# Mutating a nanobody against a SnoaL-like protein

The target is a bacterial SnoaL-like domain-containing protein: MTPFDDPQAELAWMFLQSLCEGGDLDEGFALLSNDFTYWSIVTRTELDKKTFRRAVERRKQVFEVNIELIRCVNEGETVVVEGHCDGVSADRTRYDSPFVCIFETRDGMIISLREYSDTQSLAEVYPVACATPGRC

The starting nanobody, numbered sequentially rather than by an antibody scheme: QVQLVESGGGLVRTGGSLRLSCAASGSLFGPYLMKWYRQAPGLQREWIATIMTNGATVYASSVEGRFTGSRENEETVYLYLNNLEPEDTAVYYCEVRIPFSDLQYWGQGTQVTVSS

This is the structural model for those sequences.
Amino acid sequence: MTPFDDPQAELAWMFLQSLCEGGDLDEGFALLSNDFTYWSIVTRTELDKKTFRRAVERRKQVFEVNIELIRCVNEGETVVVEGHCDGVSADRTRYDSPFVCIFETRDGMIISLREYSDTQSLAEVYPVACATPGRC
Amino acid sequence: QVQLVESGGGLVRTGGSLRLSCAASGSLFGPYLMKWYRQAPGLQREWIATIMTNGATVYASSVEGRFTGSRENEETVYLYLNNLEPEDTAVYYCEVRIPFSDLQYWGQGTQVTVSS
Repeated sequence: MTPFDDPQAELAWMFLQSLCEGGDLDEGFALLSNDFTYWSIVTRTELDKKTFRRAVERRKQVFEVNIELIRCVNEGETVVVEGHCDGVSADRTRYDSPFVCIFETRDGMIISLREYSDTQSLAEVYPVACATPGRC
Repeated sequence: QVQLVESGGGLVRTGGSLRLSCAASGSLFGPYLMKWYRQAPGLQREWIATIMTNGATVYASSVEGRFTGSRENEETVYLYLNNLEPEDTAVYYCEVRIPFSDLQYWGQGTQVTVSS
């Protein structure tokens, strides 16, 4: 495997891996700007950096995930990552979703992430711990 | 396959400095994203710095301002440890993570001991 051709793609990869089983959230969140925002098609709401970190910490208490990255396409400071996420909750319910993440970067930092994933798969498999506060 | 060798550890007094190095070799082409961790006796391994392929470096808050990472070339990075305290005593490891795969490689570690 060769290194990324673009430092922005490298940032996106590093960040996504930090959210997975065995990842280090302190490392991942050090890549995010202070004004970072997160948006997800599942919730259709925007979170600031602090709120997003709490959401990730809560998800990790319910289940860990691993990702397979299928492709990464970038132009300038925009990175699009296509992948597949899977995990198993403590009650052995399986979560399995394709995703697309769109990252914006600036000055070597990630300033935003928009996540598109299978909203039906999450709701059917993981209604109690889904990322949407009102949807569980 | 990638092989990693750390070096530069040793015994220093409080306030001293050391330069650690990590050299990667193997069948892979191009620069490696390289990370530094440490593990003190009885504690869990702690992430301390990541050195990107372009040389940009990100630090854990516990070492920011005192430790500096740099990249010499595609296979070699340094970690400069300054203003060392006894709490920095640990084995220091480097890690390479291969993009788009589950592959990661660790070195054997280099001991840093800080005496009062």

All structures and outcomes here are computed predictions, and nothing has been measured.

## The CDR1 and CDR2 contacts

The first trial mutates binder lysine 35 to asparagine, and the design ranks far lower. Lys35, in CDR1, lies against the target's helical Glu27 and forms a salt bridge with it. The variant has no reliable bound pose, plausibly because a short, neutral amide cannot replace that charge pair.

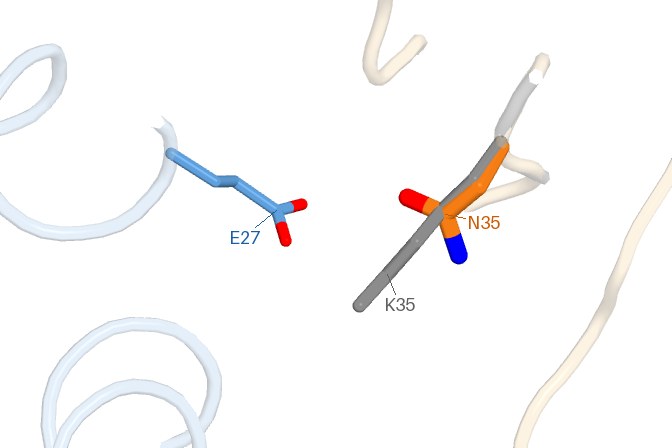
Binder lysine 35 (gray) to asparagine (orange) beside target Glu27 (blue), with the variant laid onto the earlier pose. Here and below, any dashes link polar atoms that lie close in one sampled model; only those that persist from model to model count as bonds in the text.

Next come two CDR2 mutations, threonine 53 to glutamine and valine 58 to glycine. Computed binding goes down sharply. Thr53 hydrogen-bonds to target Glu10, while Val58 covers target Ala30 and Leu31. The variant cannot be placed with confidence, and either altered hydrogen bonding or lost hydrophobic surface could be responsible.

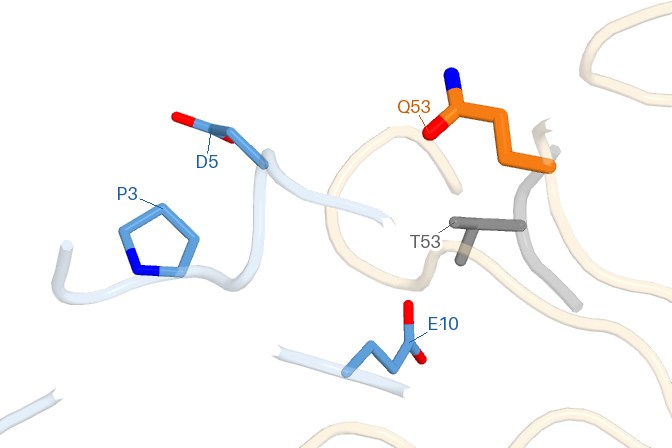
Binder threonine 53 to glutamine, with target Pro3, Asp5 and Glu10.

Phenylalanine 29 to leucine, in CDR1, is predicted to be tolerated, ranking about level. Phe29 only grazes target Met1 and leucine makes no lasting contact, so little seems at stake, although binder Pro99 loses touch with target Trp13. The starting sequence remains the best design so far.

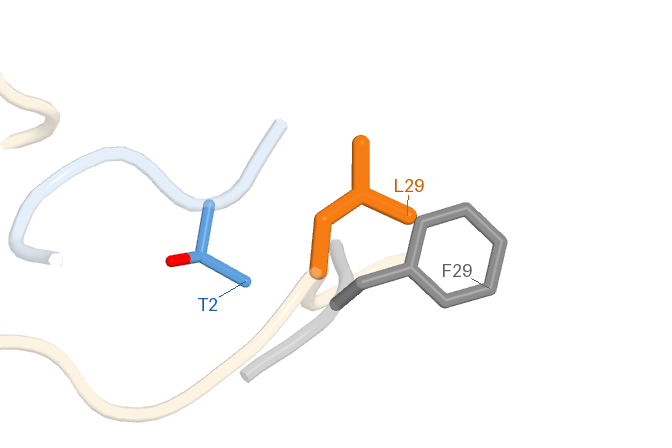
Binder phenylalanine 29 to leucine, near target Thr2.

## CDR3 and the rim of the interface

With binder proline 99 mutated to leucine, the design ranks higher. Pro99 rests against target Phe4 and Trp13; leucine keeps Phe4, while the neighbouring binder Phe100 picks up Trp13. Removing proline's ring may let the loop settle differently against these aromatics in this background. Leu99 is carried forward.

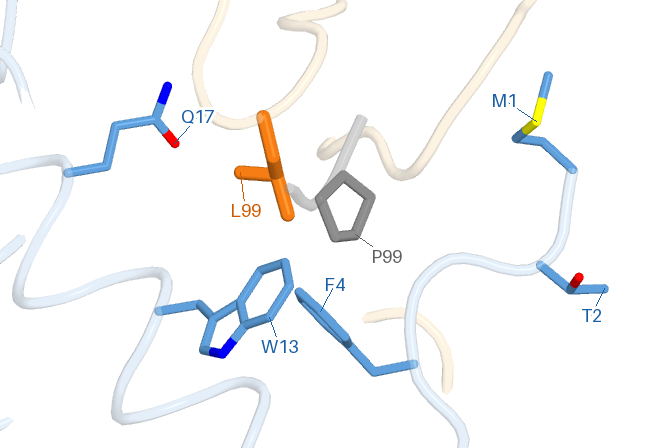
Binder proline 99 to leucine, with target Phe4, Trp13 and Gln17.

Combining asparagine 54 to leucine with leucine 99 to arginine is predicted to be damaging. Binder Asn54 just brushes target Pro7, whereas leucine reaches target Asp6, Pro7 and Glu10 and adds a backbone hydrogen bond to Glu10. Binder Arg99 keeps target Phe4 and adds Pro3. These extra contacts do not explain the decline, though a charge in a hydrophobic patch might.

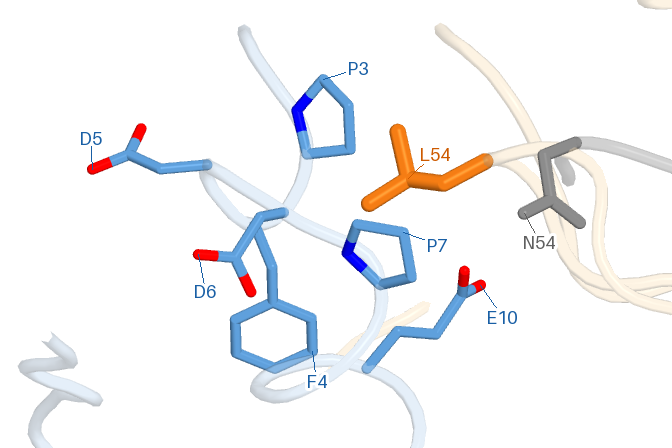
Binder asparagine 54 to leucine, with target Asp6, Pro7 and Glu10.

The next trial pairs phenylalanine 29 to asparagine with glutamine 104 to lysine, and computed binding goes up. Binder position 29 has no stable contact before or after. Gln104 has none either, while Lys104 skims target Gly22, and binder Leu99 now meets target Trp13. Added positive charge may suit this acidic target, but neither mutation is tested alone. Both join the best design so far.

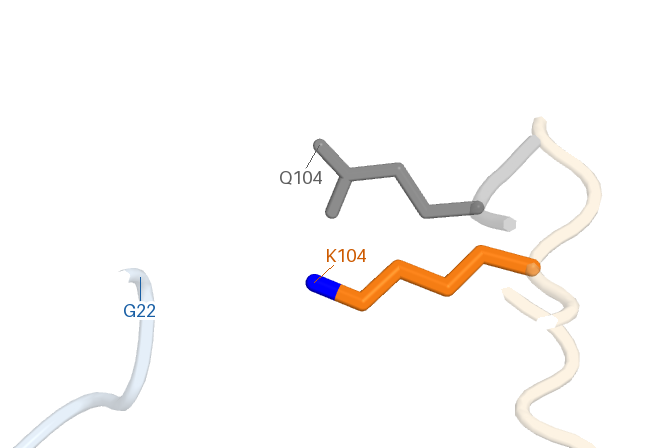
Binder glutamine 104 to lysine, beside target Gly22.

## Along the target's helices

Mutating binder threonine 53 to isoleucine is predicted to be severely damaging. Threonine sits against target Glu10 and hydrogen-bonds to it through both backbone and side chain; with isoleucine, no dependable pose emerges. Both residues are beta-branched, which points to the missing hydroxyl or the added bulk as the cause.

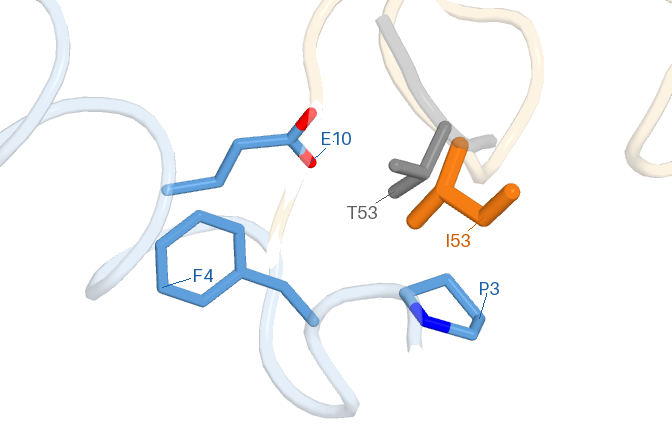
Binder threonine 53 to isoleucine, with target Pro3, Phe4 and Glu10.

Threonine 53 to glycine, together with leucine 99 to valine, ranks lower. Binder Gly53 keeps the backbone hydrogen bond to target Glu10 but loses the side-chain interactions. Binder Val99 retains target Trp13 and also touches Phe4. The lost hydroxyl is a reasonable suspect, although the smaller valine could contribute.

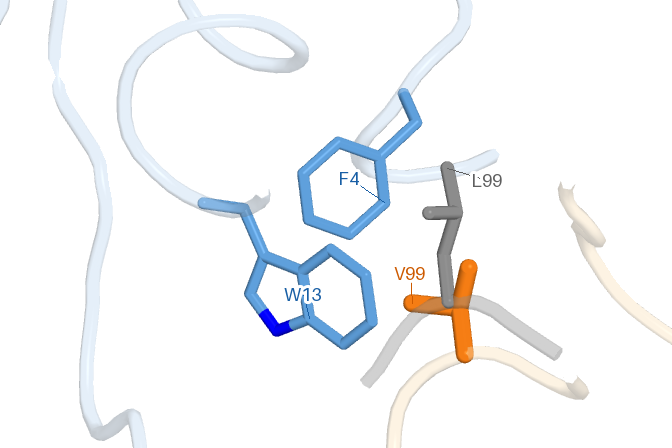
Binder leucine 99 to valine, with target Phe4 and Trp13.

In CDR1, proline 31 to serine plus leucine 33 to phenylalanine sends computed binding steeply down. Ser31 gains a hydrogen bond to target Thr2 where proline had no lasting contact. Leu33 touches target Glu10, Trp13 and Met14, but Phe33 misses Trp13. Elsewhere, binder Trp47, Arg97 and Leu99 lose their contacts with target Asp24, Gln17 and Trp13, respectively. The larger ring may wedge the surfaces apart, though the serine cannot be ruled out.

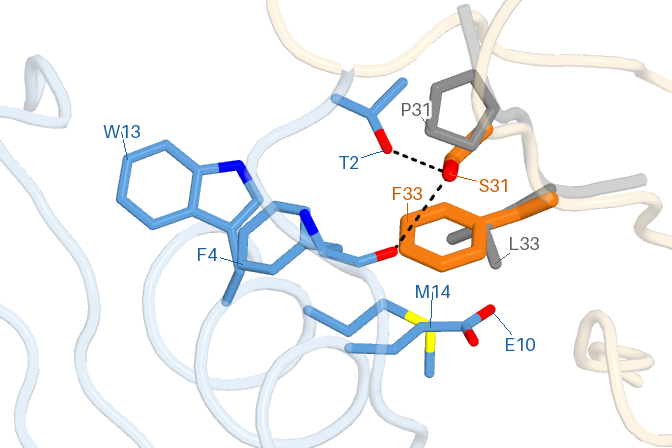
Binder leucine 33 to phenylalanine and proline 31 to serine, with target Thr2, Glu10, Trp13 and Met14.

A variant carrying lysine 35 to histidine and leucine 99 to threonine ranks far lower. Beforehand, Lys35 pairs with target Glu27 and Leu99 leans on target Trp13; afterwards the binder's placement is uncertain. Histidine is shorter than lysine and mostly neutral, so a lost salt bridge would fit the earlier asparagine result, but the more polar Thr99 may add to the cost.

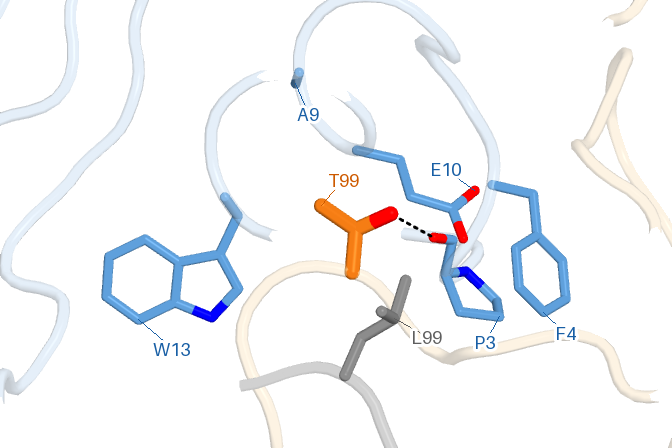
Binder leucine 99 to threonine, with target Phe4, Glu10 and Trp13.

Methionine 52 to arginine, in CDR2, is predicted to be advantageous. Methionine lies across target Glu10, Leu11 and Met14. Arginine preserves those contacts and adds a salt bridge to Glu10 and a hydrogen bond to the backbone of target Pro7. Its aliphatic stem appears to stand in for methionine while its charged tip finds polar partners. This becomes the best design so far.

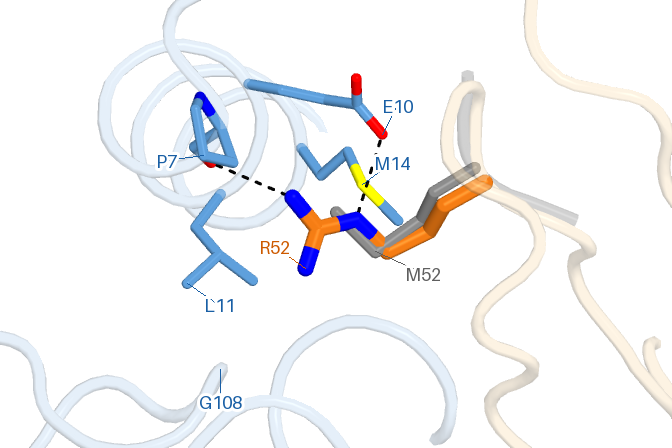
Binder methionine 52 to arginine, with target Pro7, Glu10, Leu11 and Met14.

## The aromatic patch around target Trp13

Reverting binder leucine 99 to proline leaves computed binding about unchanged. Leucine here contacts target Glu10 and Trp13, whereas proline contacts Phe4 and Trp13. Binder Leu33 regains target Trp13, and binder Thr53 loses its backbone hydrogen bond to Glu10. Leucine's earlier advantage therefore seems to depend on the surrounding sequence. Leu99 stays.

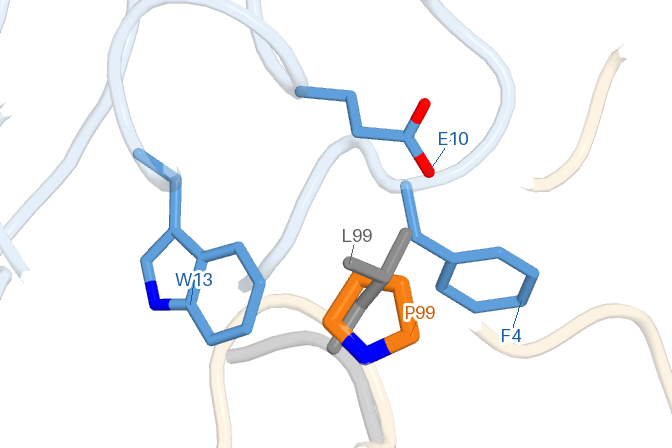
Binder leucine 99 to proline, with target Phe4, Glu10 and Trp13.

When tyrosine 59 to aspartate accompanies leucine 99 to lysine, the design ranks lower. Binder position 59 loses a faint contact with target Ala30. Lys99 gives up target Glu10 and only grazes Trp13, which binder Leu33 now touches. Poorer hydrophobic contact could explain this, as could a new negative charge near an acidic surface.

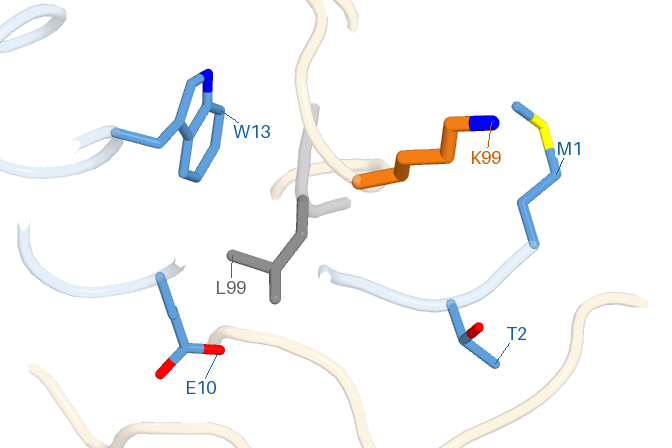
Binder leucine 99 to lysine, with target Glu10 and Trp13.

## CDR2 and the target's glutamates

Binder arginine 52 to alanine is predicted to be highly damaging. Arginine engages target Pro7, Glu10, Leu11 and Met14, and without it the binder has no trustworthy pose. A methyl group is presumably too short to supply either the hydrophobic contact or the polar bonds.

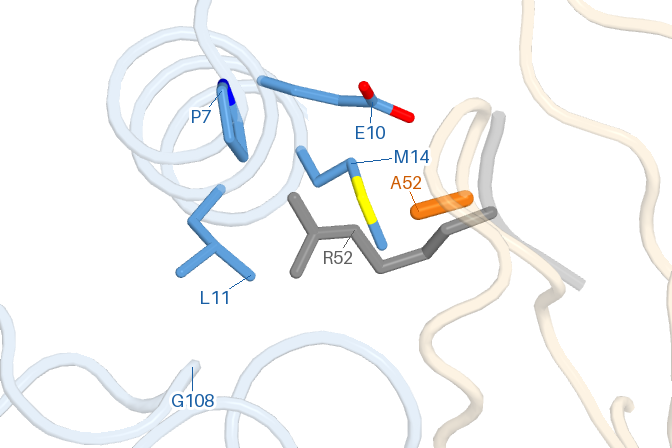
Binder arginine 52 to alanine, with target Pro7, Glu10, Leu11 and Met14.

With arginine 52 to threonine, computed binding again goes far down. Binder Thr52 reaches only target Met14, losing Leu11, the Glu10 salt bridge and the Pro7 hydrogen bond. Since uncharged methionine also supports a bound pose here, length probably matters as well as charge.

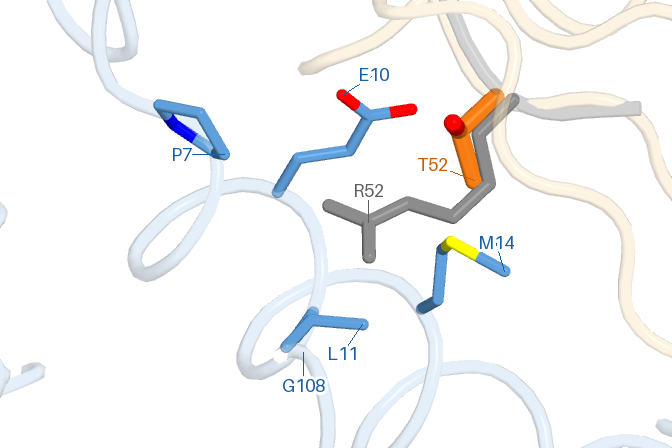
Binder arginine 52 to threonine, with target Pro7, Glu10, Leu11 and Met14.

Mutating binder threonine 50 to arginine ranks the design far lower. Thr50 hydrogen-bonds to target Glu27, and the variant yields no convincing complex. Although arginine complements glutamate in charge, binder Lys35 already pairs with Glu27, so another long cation may crowd the site.

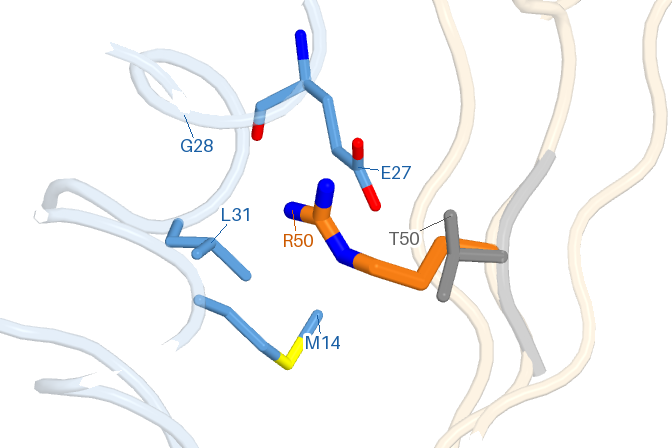
Binder threonine 50 to arginine, laid onto the earlier pose, with target Met14, Glu27, Gly28 and Leu31.

## The whole interface

The best design overall carries phenylalanine 29 to asparagine, methionine 52 to arginine, proline 99 to leucine and glutamine 104 to lysine. It ranks far higher than the start, and its interface is predicted with confidence.

Its sequence: QVQLVESGGGLVRTGGSLRLSCAASGSLNGPYLMKWYRQAPGLQREWIATIRTNGATVYASSVEGRFTGSRENEETVYLYLNNLEPEDTAVYYCEVRILFSDLKYWGQGTQVTVSS

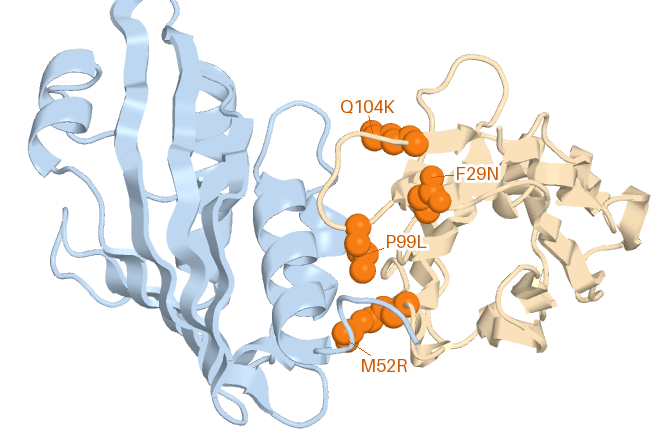
The final complex, with the target pale blue, the binder pale orange and the side chains that differ from the start as orange spheres.

The predictions favor a binder that satisfies both target glutamates with a long cation and a small hydroxyl: Arg52 and Thr53 for Glu10, and Lys35 and Thr50 for Glu27. Binder Tyr37 and Arg97 add hydrogen bonds to target Asp24 and Gln17.

Around these, the favored design offers hydrophobic side chains. Binder Leu33 meets target Met14, Trp47 lies along target Asp24, Asp26 and Glu27, and Val58 covers target Ala30 and Leu31. Binder Phe100, with leucine or proline at 99, covers the target's Phe4 and Trp13 patch.

The predictions argue against short side chains at binder positions 35 and 52, and against replacing the threonines at 50 and 53 with larger residues. Extra bulk at 33 and positive charge at 99 also look unfavorable, though that evidence comes only from paired mutations.